Variants of a minibinder against a DUF1064 domain-containing protein

The surface covered on the target, a DUF1064 domain-containing protein, consists of one face of a helix, the strands beside it and nearby loops. It combines nonpolar side chains with polar ones, including several lysines. The binder is a helical protein of 66 residues. All structures and binding outcomes described here are computed from models of the complex, and none is measured.

Target sequence: MFFTRKNKYGNKKIKTANNGSFDSKLELSHYEQLLWLEKAKKIKDLQRQVSIKLAKSPKCRIVYKADFVFYDIENKEWVVMDSKGFVTDSFRLKKAWLLDNFTNFRFEIVYKNKQDVEYPYSDDGINFEDYIKNYKKL

Starting binder sequence: MLFLLRVLMRMVRNKEKSKLTRRERRELVRKIYRVAAGDDDQRVLKQARDLLIEVIAAMDASRARQ

Here is the predicted structure of the unmutated complex.
């Protein structure tokens, strides 16, 4: 158990990747760097805060909310990327669901000083390129 | 190491996609590490951006060599 009683249980030291002050600075920094890569034509079709449906039924609203989605021109593949200060159990479950249901993309969790790169669990998922092209509205 | 610098490292080390010489590759890798060693985040980000331009130019020049 950590310091202060309020931090232990009342304060819930659970930091989500999308709402900690540190995480917000990290996400912003990654966005700026991705914009430079897009300007340099190393990636294209950069999008922020993309909600990827994990369930088949429209009544089930469970989504994976990706910080960034883009096409990697050099490696010729779509990328789903999240900026993370730390990883929660909810994140791990949704990530596993994403990697099980979709294929034809690369997944990256980008931390301050490192990243984890993962690929879909099989070739039998929803083709992410087809999904994202039908998802995208101008 | 800053995300952009890690991207640059992958680009420079990718022998399939670049025709950089061994010496050119080694020099660019050294520059990436030197920028990464900086202690001011804003300076590191600016230098990483400048290095991206340099790496692209080097790769373009390497491909133009027949």

In the starting complex, the binder's N-terminus and helix 1 lie across the site, with binder F3 set among target H30, Q33, L34, M81 and V110. Binder helix 3 runs along target Q33, W36, L37, A40 and K42. Below, residues belong to the binder unless marked as the target's. Each variant is made from, and compared with, the best design so far, called the template.

M1->L alters the N-terminal residue, whose backbone hydrogen bonds to target N113. Scored against the target, the variant shows a large loss in predicted affinity and is set aside. The model cannot place it reliably. Leucine offers the same backbone groups, so the original contact does not explain the loss.

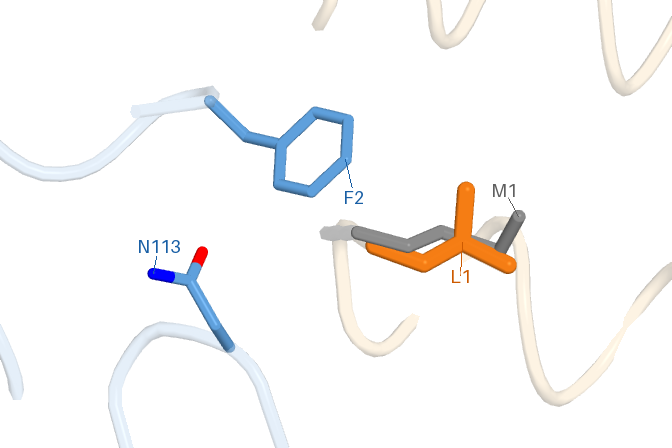
M1->L near target F2 and N113, with the old side chain in gray, the new one in orange and target residues in blue. Dashes in these pictures mark polar contacts in a single prediction; some don't hold up in repeat predictions, and the text doesn't count them.

L45->A shortens a helix 3 side chain that rests on target Q33. Compared with the template, its predicted binding is judged far worse, and leucine stays. No dependable binding position emerges, possibly because alanine is too short to cover the target glutamine.

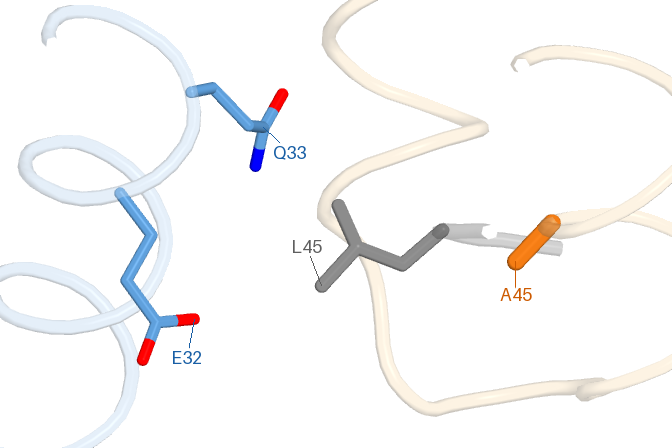
L45->A, overlaid on the template's pose, with target E32 and Q33.

R6->E, V7->I and L52->G are made together. In helix 1, R6 hydrogen bonds to target Q115 and the backbone of target K114, and V7 touches target L37. In helix 3, L52 lies against target W36, L37 and A40. On this prediction, the mutations would make binding much weaker, and none is kept. The complex becomes uncertain. Losing arginine's hydrogen bond donors or leucine's nonpolar bulk could each be costly, but the effects cannot be separated.

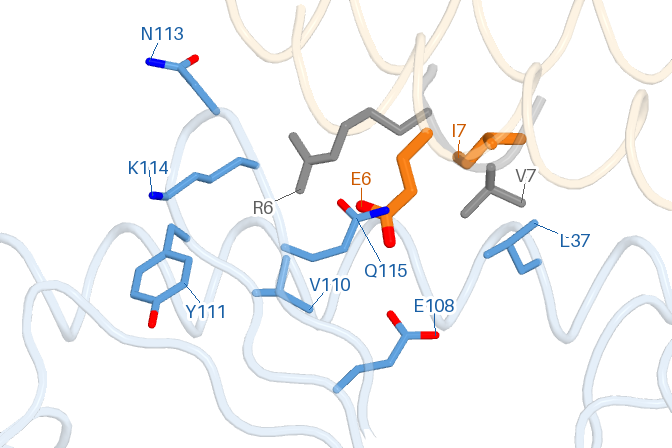
R6->E and V7->I, overlaid on the template's pose, with target residues including L37, K114 and Q115.

M1->S puts a small polar residue at the terminus, where the backbone bonds to target N113. Modelled binding trails that of the template by a wide margin, so methionine remains. The variant has no well-defined placement. Since both leucine and serine fare poorly, methionine's long, flexible side chain may matter, although the contacts do not show how.

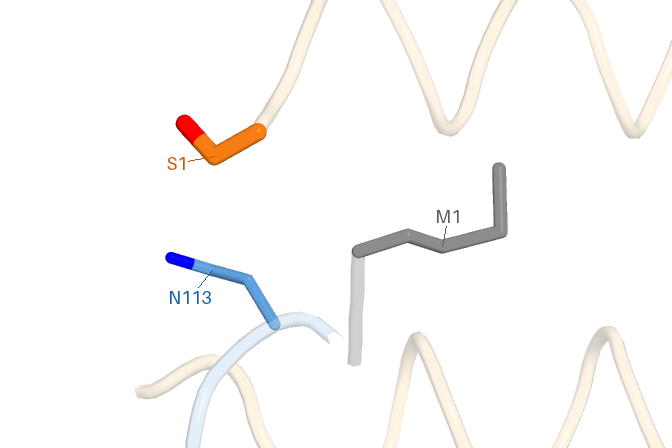
M1->S, overlaid on the template's pose, with target N113.

K46->G removes a helix 3 side chain that has no lasting contact with the target. Once the mutation is made, the predicted interaction is strengthened, and this variant becomes the template. G46 has no regular partner either, but L4 and L45 now reach target W36, and N14 hydrogen bonds to target E74. Glycine usually destabilizes helices, so the benefit is probably indirect, perhaps a small adjustment in how the binder sits.

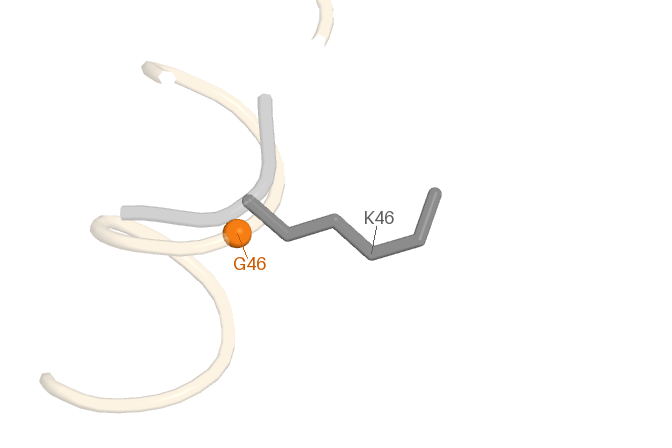
K46->G, with no target residue near enough to be drawn.

K17->G changes a loop residue that leans on target E74. Scoring against the target indicates essentially no change in predicted affinity, and the template keeps its lysine. G17 makes no persistent contact, which suggests that the lysine's contact contributes little in this template.

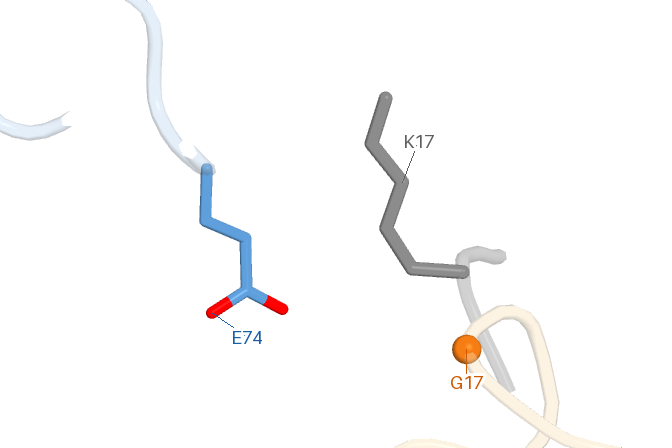
K17->G with target E74.

R6->L, M11->Y and R49->V span helices 1 and 3. R6 hydrogen bonds to target Q115 and the backbone of target K112 and K114, M11 touches target K42, and R49 lies on target W36 near the like charge of target K39. Against the template, computed binding is judged far worse, and the set is dropped. The model finds no convincing arrangement. Any relief of repulsion at position 49 appears to be outweighed, but no single mutation can be blamed from this variant.

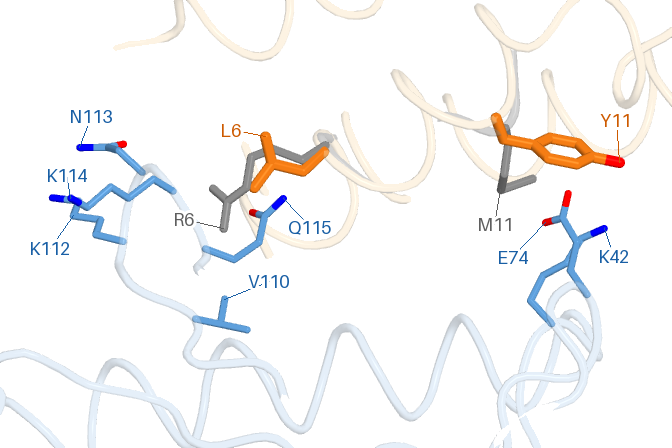
R6->L and M11->Y, overlaid on the template's pose, with target residues including K42, K112, K114 and Q115.

R6->L alone replaces the arginine that bonds to target K112, K114 and Q115. On this prediction, it would make binding much weaker, so arginine is retained. L6 still touches target K114 and Q115, but its side chain cannot form hydrogen bonds. Elsewhere, N14 loses its bond to target E74, while M1 gains a backbone-to-backbone bond with target N113, and R10 forms a salt bridge with target E108 but approaches target R106. The target loop seems to need arginine's hydrogen bond donors, for which nonpolar contact is a poor substitute.

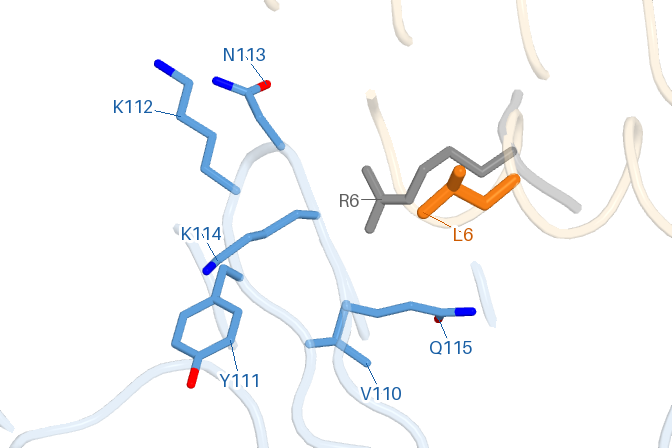
R6->L with target V110 through Q115.

L45->K introduces a positive charge where leucine covers target Q33 and W36. Predicted binding falls far behind that of the template, which is unchanged. The variant cannot be positioned with confidence. A likely reason is that lysine's charged tip prefers water, and its unbranched chain reproduces leucine's fit poorly.

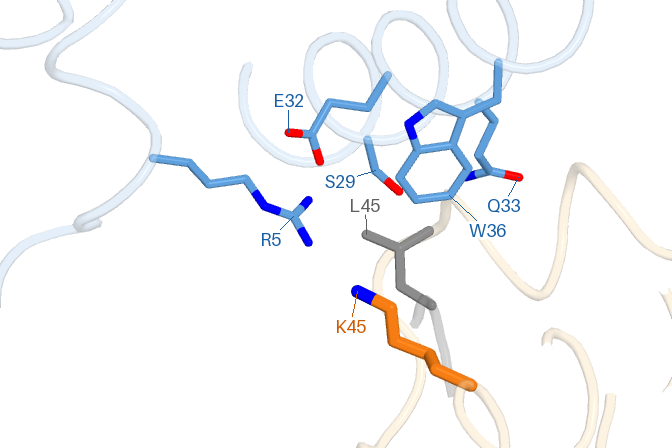
L45->K, overlaid on the template's pose, with target residues including E32, Q33 and W36.

L45->Y places an aromatic ring at the same contact with target Q33 and W36. Once it is made, the modelled interaction is severely undermined, and the mutation is discarded. Y45 lies against target E32 and Q33, neither it nor L4 reaches target W36, and R49 is no longer close to target K39. Together with the alanine and lysine results, this points to a preference for a medium-sized aliphatic side chain.

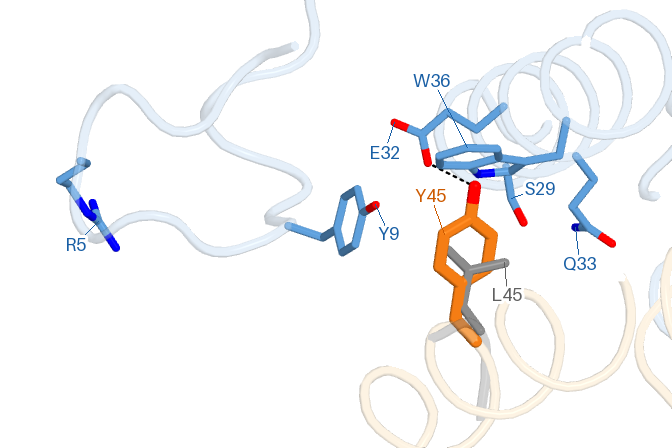
L45->Y with target residues including E32, Q33 and W36.

I56->V trims one carbon from a helix 3 residue that touches target K42. Scored against the target, the variant gains predicted affinity and becomes the template, carrying G46 with it. V56 only grazes target A40 and K42. The smaller side chain may let the helix settle more comfortably, but the contacts offer no clear explanation.

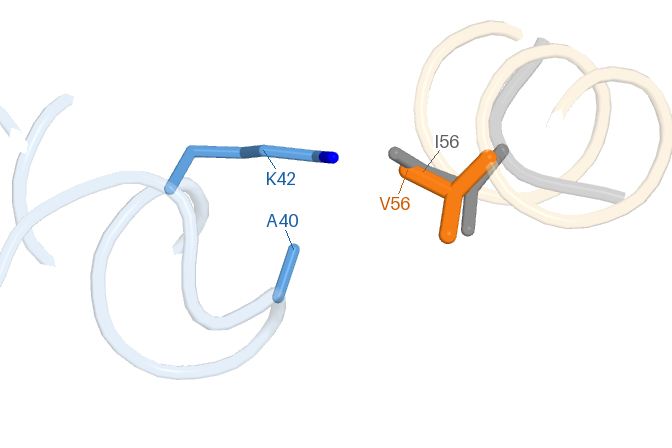
I56->V with target A40 and K42.

L4->E, R10->K and L45->E are combined. In helix 1, L4 lies against target Q33, W36 and L37 and bonds to target Q33 through its backbone, while R10 has no consistent partner. L45 covers target Q33 and W36. Relative to the template, predicted binding is judged far worse, and none is adopted. No reliable complex is obtained. Placing carboxylates at largely nonpolar contacts is a plausible cause, although the individual effects are unresolved.

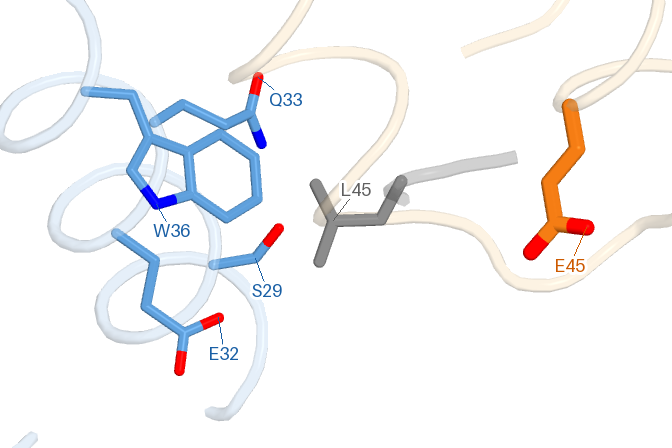
L45->E, overlaid on the template's pose, with target S29, E32, Q33 and W36.

V7->A shrinks the helix 1 side chain that meets target L37. The prediction is that binding would be much weaker, and valine stays. The binder's position is left uncertain. Although alanine favors helices, it probably leaves a gap against the target leucine.

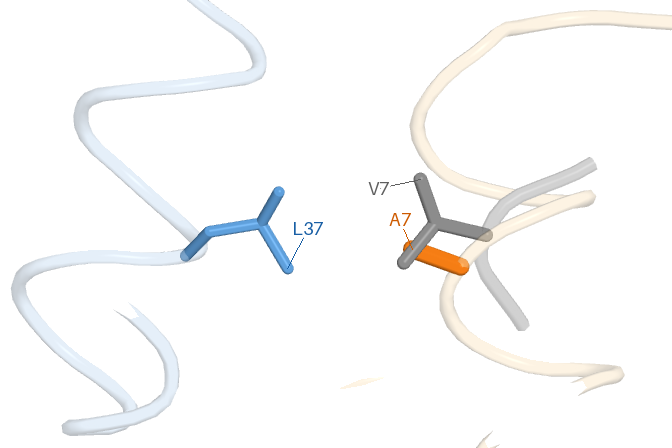
V7->A with target L37.

L2->E adds a negative charge to the N-terminal loop, where leucine rests on target Q33. Computed binding trails that of the template, and the mutation is not kept. E2 hydrogen bonds to target Q33 and forms a salt bridge with target K112, and K17 gains a bond to target N75, while L45 loses target W36. The new polar contacts may not repay the cost of stripping water from glutamate.

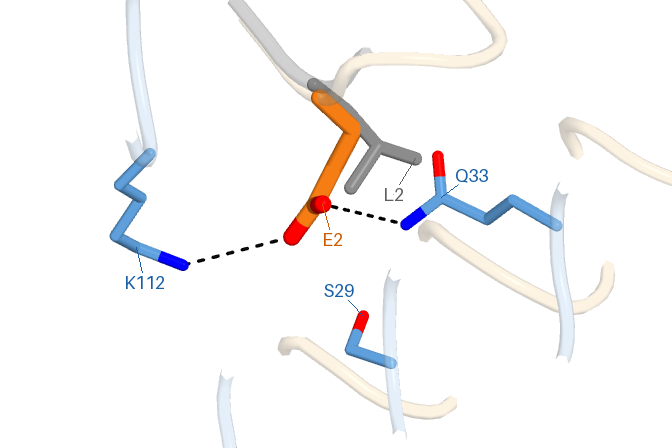
L2->E with target S29, Q33 and K112.

V7->N substitutes an amide for the valine facing target L37. With this mutation, the predicted interaction is greatly undermined, and the template stands. The model settles on no trustworthy placement. Taken with V7->A, this suggests that the position needs both adequate bulk and nonpolar character.

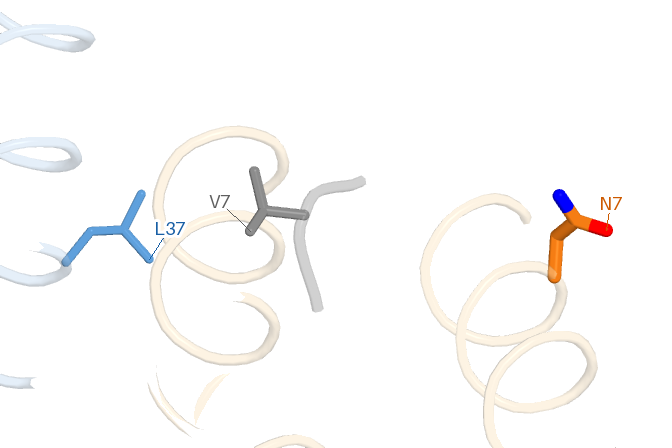
V7->N, overlaid on the template's pose, with target L37.

L2->P, D41->E and S62->A are made together. L2 rests on target Q33, while in helix 3, D41 just brushes target K112 and S62 has no stable target contact. Scored against the target, the variant shows a gain in predicted affinity, and all three mutations enter the template. P2 lightly touches target Q33 and K112, E41 still brushes target K112, and A62 remains without a partner. Elsewhere, hydrogen bonds appear between the F3 backbone and target Q33, R6 and the backbone of target Y111, and K17 and target N75, while L45 loses target W36. Proline may order the start of helix 1, and glutamate and alanine favor helices more than the residues they replace, but no one mutation can be credited.

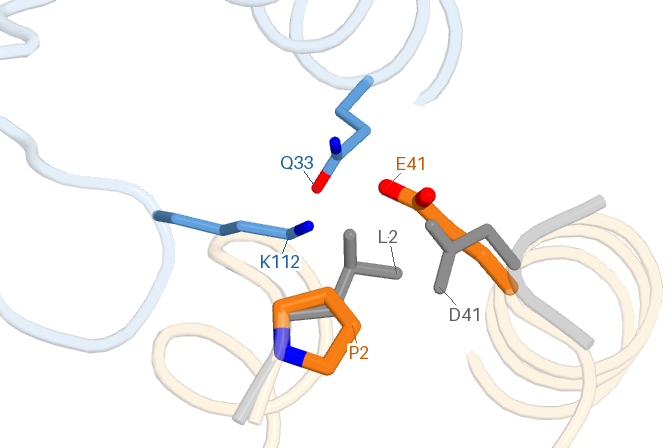
L2->P and D41->E with target Q33 and K112.

L4->Y, R6->L and L45->M alter both interface helices. L4 contacts target Q33, W36 and L37, R6 bonds to target Q115 and the backbone of target Y111 through K114, and L45 touches target Q33. Predicted binding lags far behind that of the template, and the set is rejected. The variant has no clear binding position. R6->L was damaging alone in an earlier template and may be sufficient here, leaving the effects of the other mutations unknown.

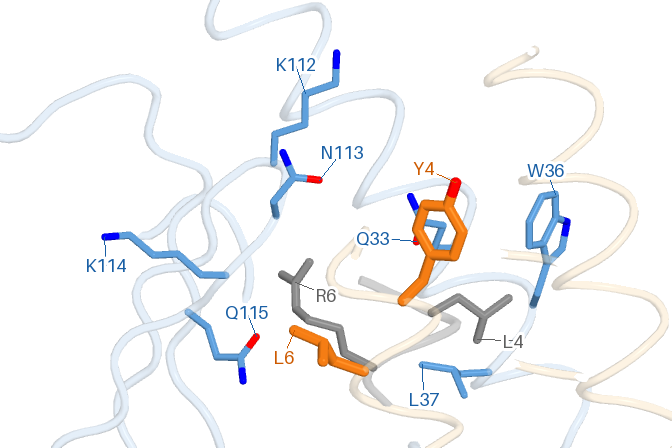
R6->L and L4->Y, overlaid on the template's pose, with target Q33, W36, L37 and K112 through Q115.

The best design overall carries L2->P, D41->E, K46->G, I56->V and S62->A. Its predicted binding is far better than that of the starting design, and its interface is modelled with confidence.

Final binder sequence: MPFLLRVLMRMVRNKEKSKLTRRERRELVRKIYRVAAGDDEQRVLGQARDLLIEVVAAMDAARARQ

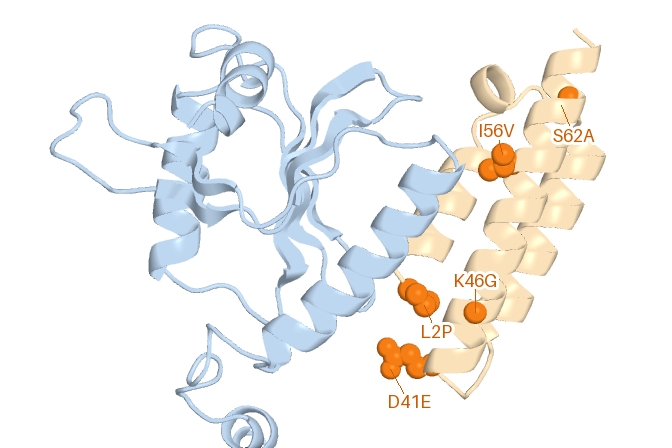
The whole final complex, with the target in pale blue, the binder in pale orange and side chains that differ from the start as orange spheres.

The predictions favor a binder that covers the target helix with well-fitted nonpolar side chains and donates hydrogen bonds to the adjacent loop. Single mutations support arginine at position 6 for target Y111 through Q115, valine at 7 for target L37, leucine at 45 for target Q33 and, for less evident reasons, methionine at 1. The modelled interface also rests on the aromatic F3 between the target's helix and strands, and on the aliphatic L4 and L52 against target W36 and L37, although none of these is varied alone.

Around this core, the predictions favor glycine at 46, valine at 56, and the combination of proline at 2, glutamate at 41 and alanine at 62, all with little direct contact. They disfavor giving up the hydrogen bond donors at 6, making 7 smaller or polar, and making 45 small, charged or aromatic. They also disfavor glutamate at 2, where an added salt bridge accompanies weaker predicted binding.